# A nanobody against photosystem II extrinsic protein U

The starting design is a 123-residue nanobody that sits across a helix and an adjoining loop of its target, photosystem II extrinsic protein U from Synechococcus sp.

Target sequence: AEIRNKVDDKIAETAGKVDLNNASVRRFQQYPGMYPTLAGKIVVGGPYDQVEDVLKLDLTERQKELFEKYKENFTVTDPEIALNEGFDRINDGQYR

Starting nanobody: EVQLLESGGGEVQPGGSLRLSCAASGFTISDYRMSWYRQAPGKQREWVSTIKKDGKTFYAESVKGRFTISRDNAKNTLYLQMSSLRAEDTAVYYCATIRMYESYDGDTLETYWGQGTLVTVKP

Co-folded model of the target and the binder:
Amino acid sequence: AEIRNKVDDKIAETAGKVDLNNASVRRFQQYPGMYPTLAGKIVVGGPYDQVEDVLKLDLTERQKELFEKYKENFTVTDPEIALNEGFDRINDGQYR
Amino acid sequence: EVQLLESGGGEVQPGGSLRLSCAASGFTISDYRMSWYRQAPGKQREWVSTIKKDGKTFYAESVKGRFTISRDNAKNTLYLQMSSLRAEDTAVYYCATIRMYESYDGDTLETYWGQGTLVTVKP
Repeated sequence: AEIRNKVDDKIAETAGKVDLNNASVRRFQQYPGMYPTLAGKIVVGGPYDQVEDVLKLDLTERQKELFEKYKENFTVTDPEIALNEGFDRINDGQYR
Repeated sequence: EVQLLESGGGEVQPGGSLRLSCAASGFTISDYRMSWYRQAPGKQREWVSTIKKDGKTFYAESVKGRFTISRDNAKNTLYLQMSSLRAEDTAVYYCATIRMYESYDGDTLETYWGQGTLVTVKP
């Protein structure tokens, strides 16, 4: 979709990490087990002051383990992207 | 049907104050994070403030100390108290929420926007 220019610029600023306050939910597809459910919880539960604040969400033990496994790939910055620009439905335009 | 209806916009002098309201229907605002965004002419929409389900608040650096987000759960209404307004705060202000629900092929995220209310800070 056409919102990627801002997201691409943000990726360059964050050294390739997934910014929990601004990234598309689709960025979590690269981490087995996180998409779609844990990724959705993270997106809906934001924003965050720090990466570790995700563990304060109502997560299952498995979801906490998955988050911990990948957490060095995550960062937070100030929210700058509108909700619809950072939080797309996965199924390529099969939106409700 | 989910609806968000902003009101309270208008013209104000620099340094003035306004309180924006966002009346929600079709869902309970205390169950979801609620946000304010704004869009100035010729610019992209930008995030202003969020109040999370648990009540914790977040603000863009450009408004911190001047704007206060709040909600009245009994009235199902979100507020933005703006003070010390500046010319650069001129914009259409939108309230928004994101919801997650199960769908046919997994979880679906959907963003709901209001129609916006115009705030003009005179030069």

Numbering is sequential along each chain and follows no antibody scheme. The binder's CDR3 lies along the target helix at T37, G40 and V44, CDR1 meets the helix's end, and CDR2 covers the target loop from G46 to D49. Framework aromatics rest against target P79 and A82.

Every structure and outcome here is computed, and none is measured. Each round makes substitutions in the current lead, the best binder so far.

## CDR1 and CDR3

Problem 1. Binder R33, in CDR1, hydrogen-bonds to the backbone of target V43 and G46 and rests against G46. What does R33K do?

Solution. It outperforms the start in silico and becomes the current lead. Lysine keeps those bonds and now leans on target V44 as the binder shifts. Its smaller tip may fit the helix end better.

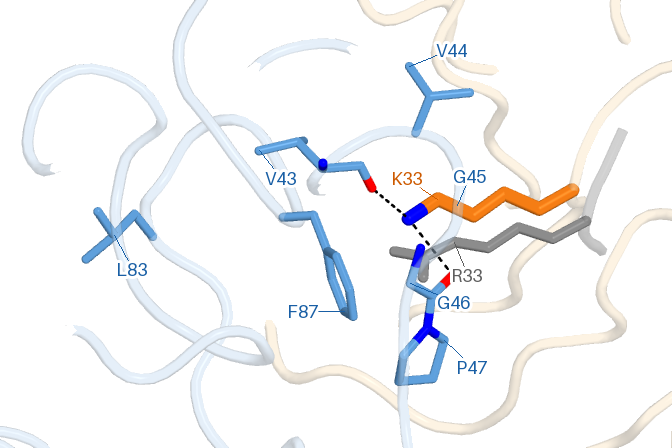
R33K near target V43, V44 and G46, with the old side chain gray, the new one orange and target residues blue. These views use one predicted model apiece and draw its polar contacts as dashes; only those that persist from model to model count as bonds in the text.

Problem 2. In CDR3, binder T108 only grazes target D92. Does T108S matter?

Solution. Little change is predicted, so threonine stays. Serine hydrogen-bonds to target N91, but such a bond may merely replace one with water.

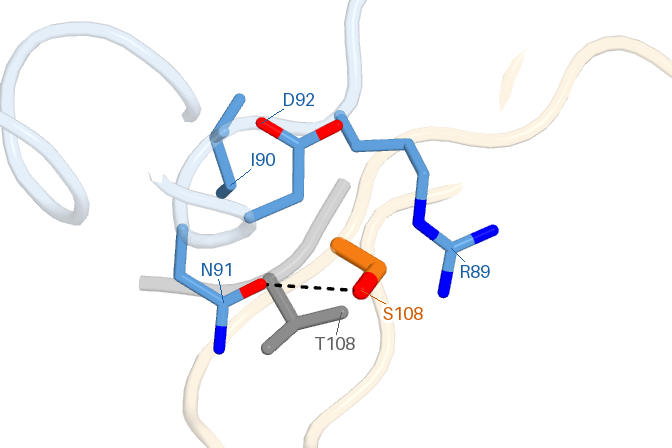
T108S beside target N91 and D92.

Problem 3. Binder M100 lies against target G40, while binder D105 brushes target P36. How do the CDR3 substitutions M100Y and D105E fare together?

Solution. The pair is expected to hurt and is dropped. Tyrosine contacts target G40 and V44 and hydrogen-bonds to the P36 backbone, while glutamate finds no steady partner. The bulky ring may push the binder into a poorer position, but neither substitution is tested alone.

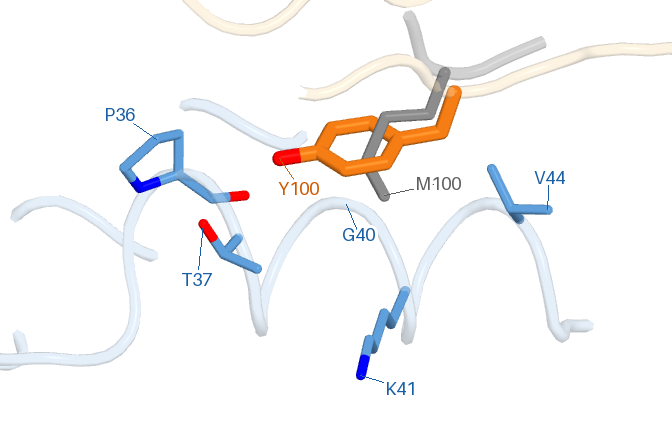
M100Y with target P36, G40 and V44.

## CDR2 and the base of CDR3

Problem 4. Binder K52, in CDR2, lies along target G46 and P47 and hydrogen-bonds to the backbone of G45 and P47. What follows from K52T?

Solution. The variant underperforms in silico, and lysine remains. Threonine only skims those residues, probably being too short to reach the backbone oxygens.

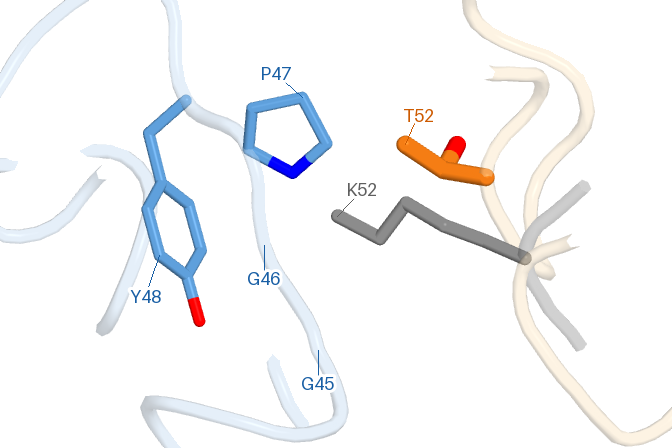
K52T facing target G45, G46 and P47.

Problem 5. At the base of CDR3, binder I98 makes faint contact with target V44. What is the effect of I98F?

Solution. It is expected to hurt badly and is discarded. The binder can no longer be placed with confidence, so there are no new contacts to interpret. A rigid ring may be too large for this space.

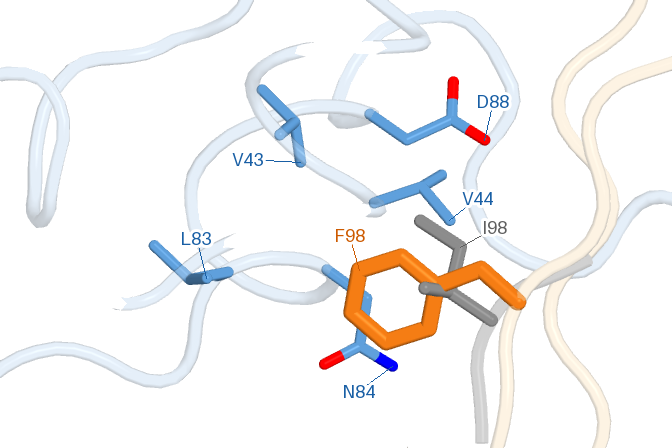
I98F near target V43, V44 and L83.

Problem 6. Binder F58, in CDR2, spreads over target P47, Y48 and D49. How does F58L compare?

Solution. It underperforms by a wide margin in silico, so phenylalanine stays. No reliable binding arrangement emerges. Leucine is also hydrophobic, which suggests that this loop needs the ring's broad, flat face.

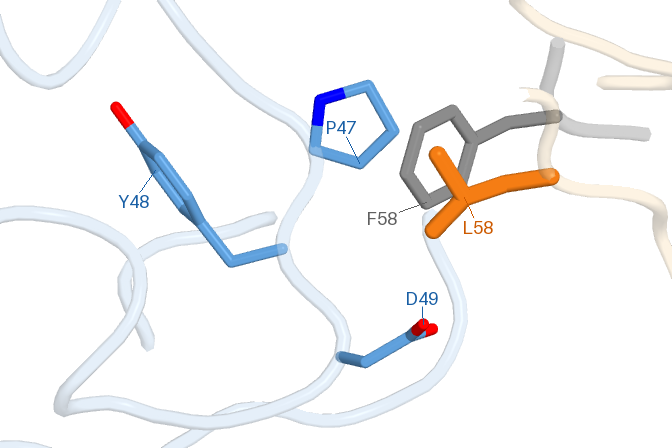
F58L against target P47, Y48 and D49.

## CDR3 along the target helix

Problem 7. Binder S103 has no lasting target contact, and binder D107 rests on target P36. What do S103T and D107V do together?

Solution. They are expected to help, and both enter the current lead. T103 still has no steady partner, whereas V107 covers target P36 and T37, and binder M100 gains contact with target K41. Valine plausibly suits the proline ring and threonine methyl better than a charged group does, though this round alone cannot assign credit.

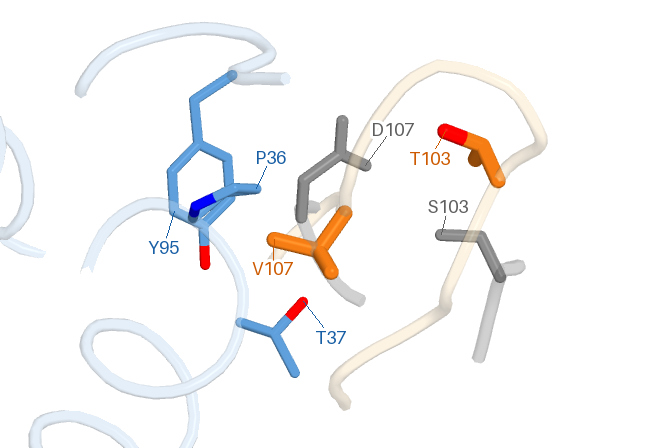
D107V and S103T, with target P36, T37 and Y95.

Problem 8. Binder L109 nestles against target G40, V44 and Y95. What happens with L109M?

Solution. This variant slightly outperforms the current lead in silico and replaces it. Methionine keeps target G40 and V44 but loses Y95, while binder M100 and E102 gain contact with target V44 and T37, respectively. A flexible, unbranched chain may let its neighbours settle against the helix.

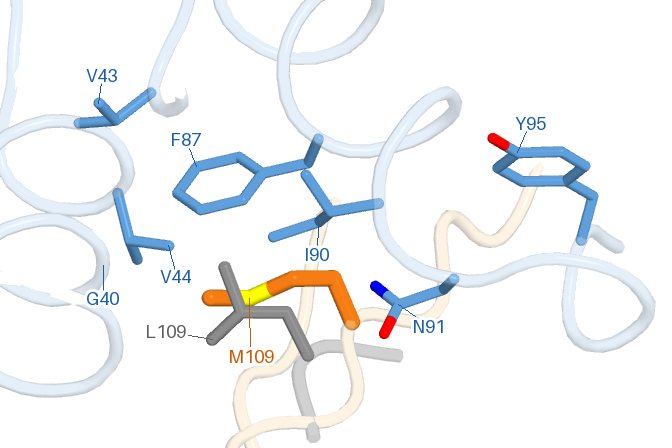
L109M among target G40, V44 and Y95.

## Around target V44

Problem 9. Binder K33 now hydrogen-bonds to the backbone of target V43, V44 and G46 and leans on V44. What does K33N change?

Solution. The two run about level in silico, and lysine is retained. Asparagine bonds to the backbone of target V44, G45 and G46. Donating hydrogen bonds therefore seems more important here than carrying a positive charge.

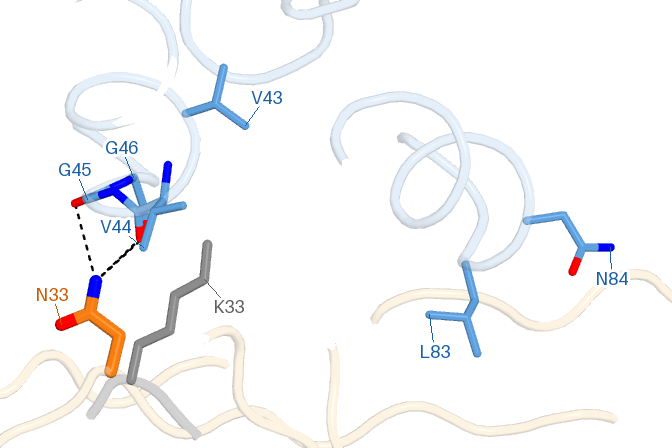
K33N beside target V44, G45 and G46.

Problem 10. In the current lead, binder I98 sits against target V44. How does I98L fare?

Solution. It is expected neither to help nor to hurt, so isoleucine stays. Leucine keeps target V44 and adds I90. Taken with I98F, this suggests room for a medium-sized aliphatic side chain, however it branches.

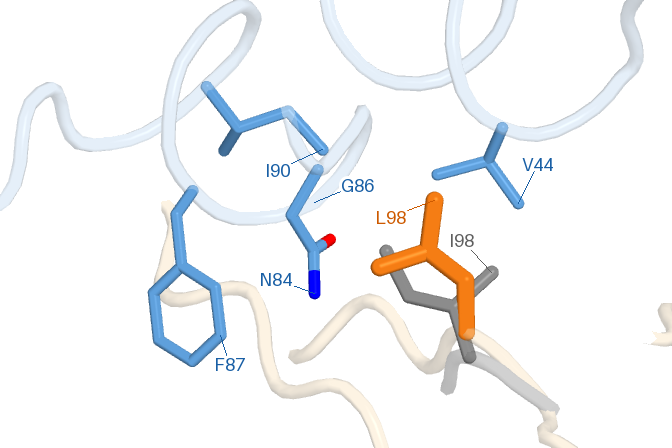
I98L with target V44, F87 and I90.

## The CDR3 loop

Problem 11. Binder G106 grazes target P36, and binder T108 now touches and hydrogen-bonds to target Q94. What comes of G106Y with T108S?

Solution. Predicted performance is about the same, and neither is kept. Tyrosine only brushes target G93 through R96, and serine skims target D92 and G93. Such glancing contacts with the target's tail probably count for little.

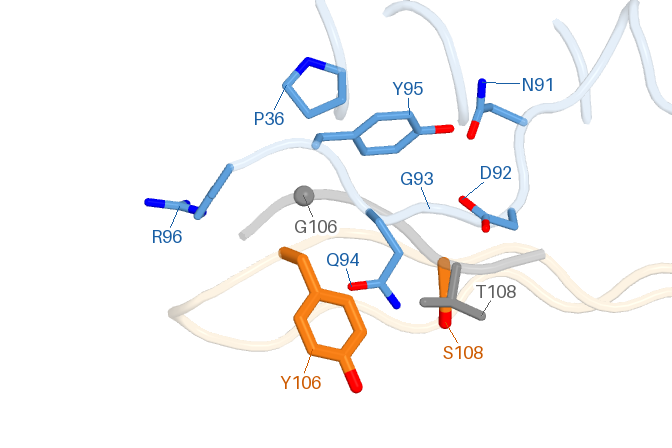
G106Y and T108S near target P36 and D92 through R96.

Problem 12. Binder R99 has no steady contact with the target. Does R99I make a difference?

Solution. The result is roughly a tie in silico, leaving the current lead unchanged. Isoleucine finds no partner either, so the position seems to contribute little directly, although contacts shift elsewhere.

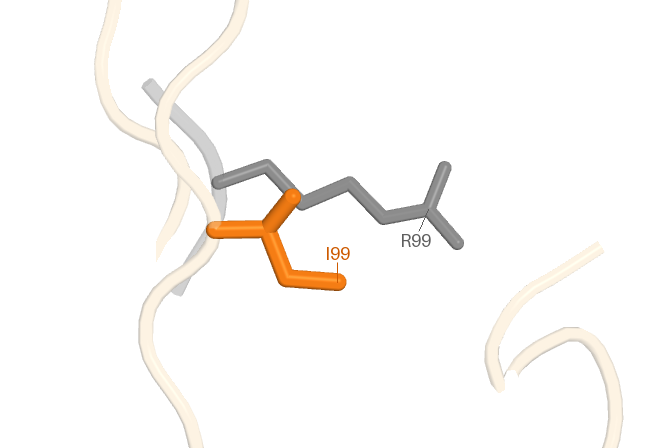
R99I, with no target residue near enough to draw.

Problem 13. Binder V107 covers target P36 and T37. What does V107D, a return to the starting residue, do?

Solution. It is expected to hurt greatly, and valine stays. Aspartate touches target T37 and hydrogen-bonds to its side chain and backbone, while its own backbone bonds to target N91. However, binder I98 loses target V44, and binder M100 loses target T37. The new bonds may not repay the cost of stripping water from a charge. This reversal also points to valine as the likely source of the gain in round 7.

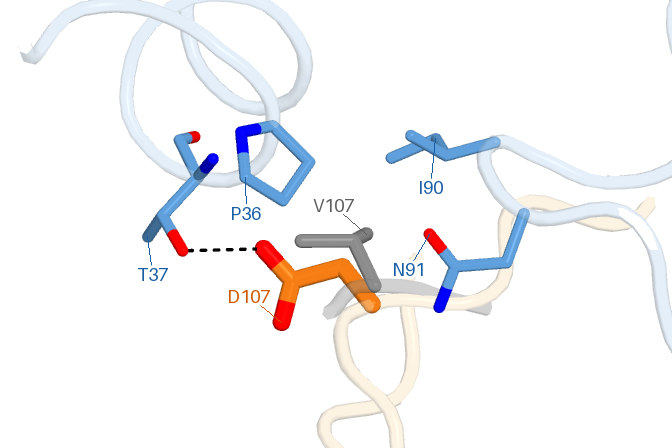
V107D beside target P36, T37 and N91.

## The target helix and adjoining loop

Problem 14. Binder K52 bonds to the backbone of target G45 and P47 and touches G46, while binder I98 meets target V44. How do K52W and I98S fare together?

Solution. They underperform severely in silico and are dropped. No trustworthy placement of the binder results. Tryptophan may crowd the loop, and serine may give up hydrophobic contact, but their effects cannot be separated.

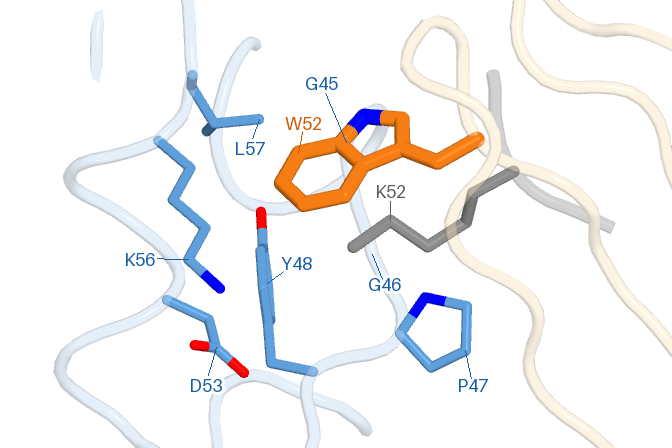
K52W near target G45 through Y48.

Problem 15. Binder M109 lies over target G40 and V44. What is the effect of M109D?

Solution. The substitution is expected to hurt, so methionine remains. Aspartate leaves the helix, forming a salt bridge with target R89 and a hydrogen bond with Y95. These apparently fail to compensate for the lost nonpolar contact.

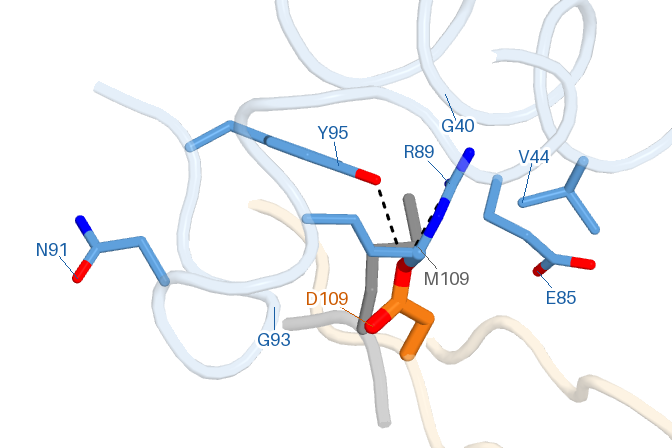
M109D with target G40, V44, R89 and Y95.

Problem 16. Binder F58 still spans target P47, Y48 and D49, and binder T108 touches and bonds to target Q94. What happens when F58L accompanies T108S?

Solution. In silico the pair underperforms heavily, and neither is adopted. Leucine holds only target P47, while serine brushes target D92, G93 and R96. The lost ring is the likelier cause, since F58L alone is very damaging in an earlier lead and T108S alone is neutral.

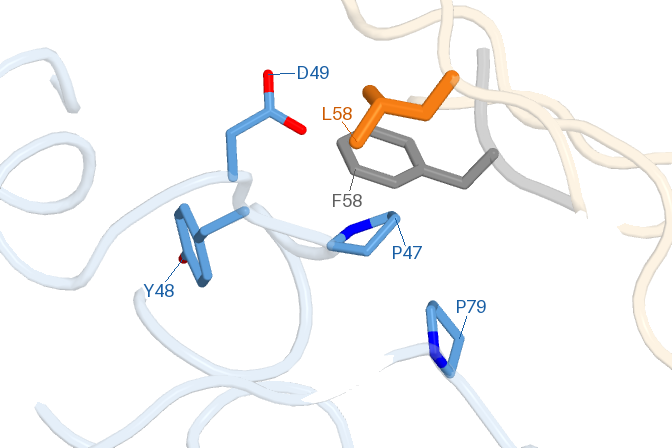
F58L with target P47, Y48, D49 and P79.

## The whole interface

The best design overall carries R33K, S103T, D107V and L109M. It far outperforms the start in silico, and its interface is predicted with moderate confidence.

Final sequence: EVQLLESGGGEVQPGGSLRLSCAASGFTISDYKMSWYRQAPGKQREWVSTIKKDGKTFYAESVKGRFTISRDNAKNTLYLQMSSLRAEDTAVYYCATIRMYETYDGVTMETYWGQGTLVTVKP

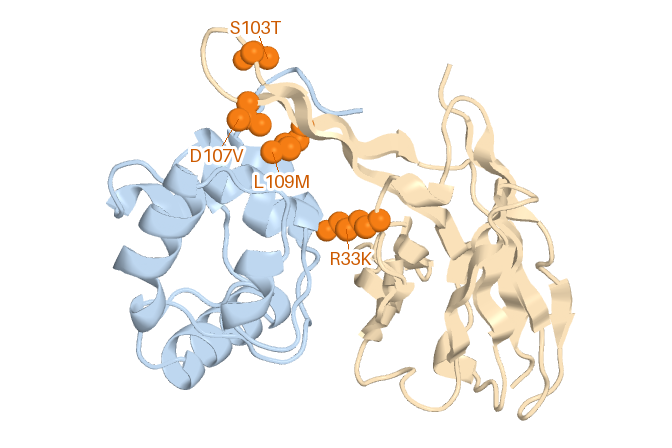
The final complex, with the target pale blue, the binder pale orange and side chains that differ from the start as orange spheres.

The predictions favor hydrogen-bond donors that reach the target backbone from V43 to P47. At binder position 33, lysine or asparagine serves, while position 52 prefers lysine to the shorter threonine. Beside them, binder position 58 needs a broad face such as phenylalanine's over target P47 to D49.

Along the target helix, the predictions favor nonpolar binder side chains of modest bulk: isoleucine or leucine at 98, valine at 107, methionine by a small margin over leucine at 109 and, less certainly, methionine at 100. Binder positions 99, 106 and 108 appear more tolerant. The changes to avoid are a ring at 98, loss of the ring at 58, a short side chain at 52, and aspartate at 107 or 109, even when it brings new polar contacts.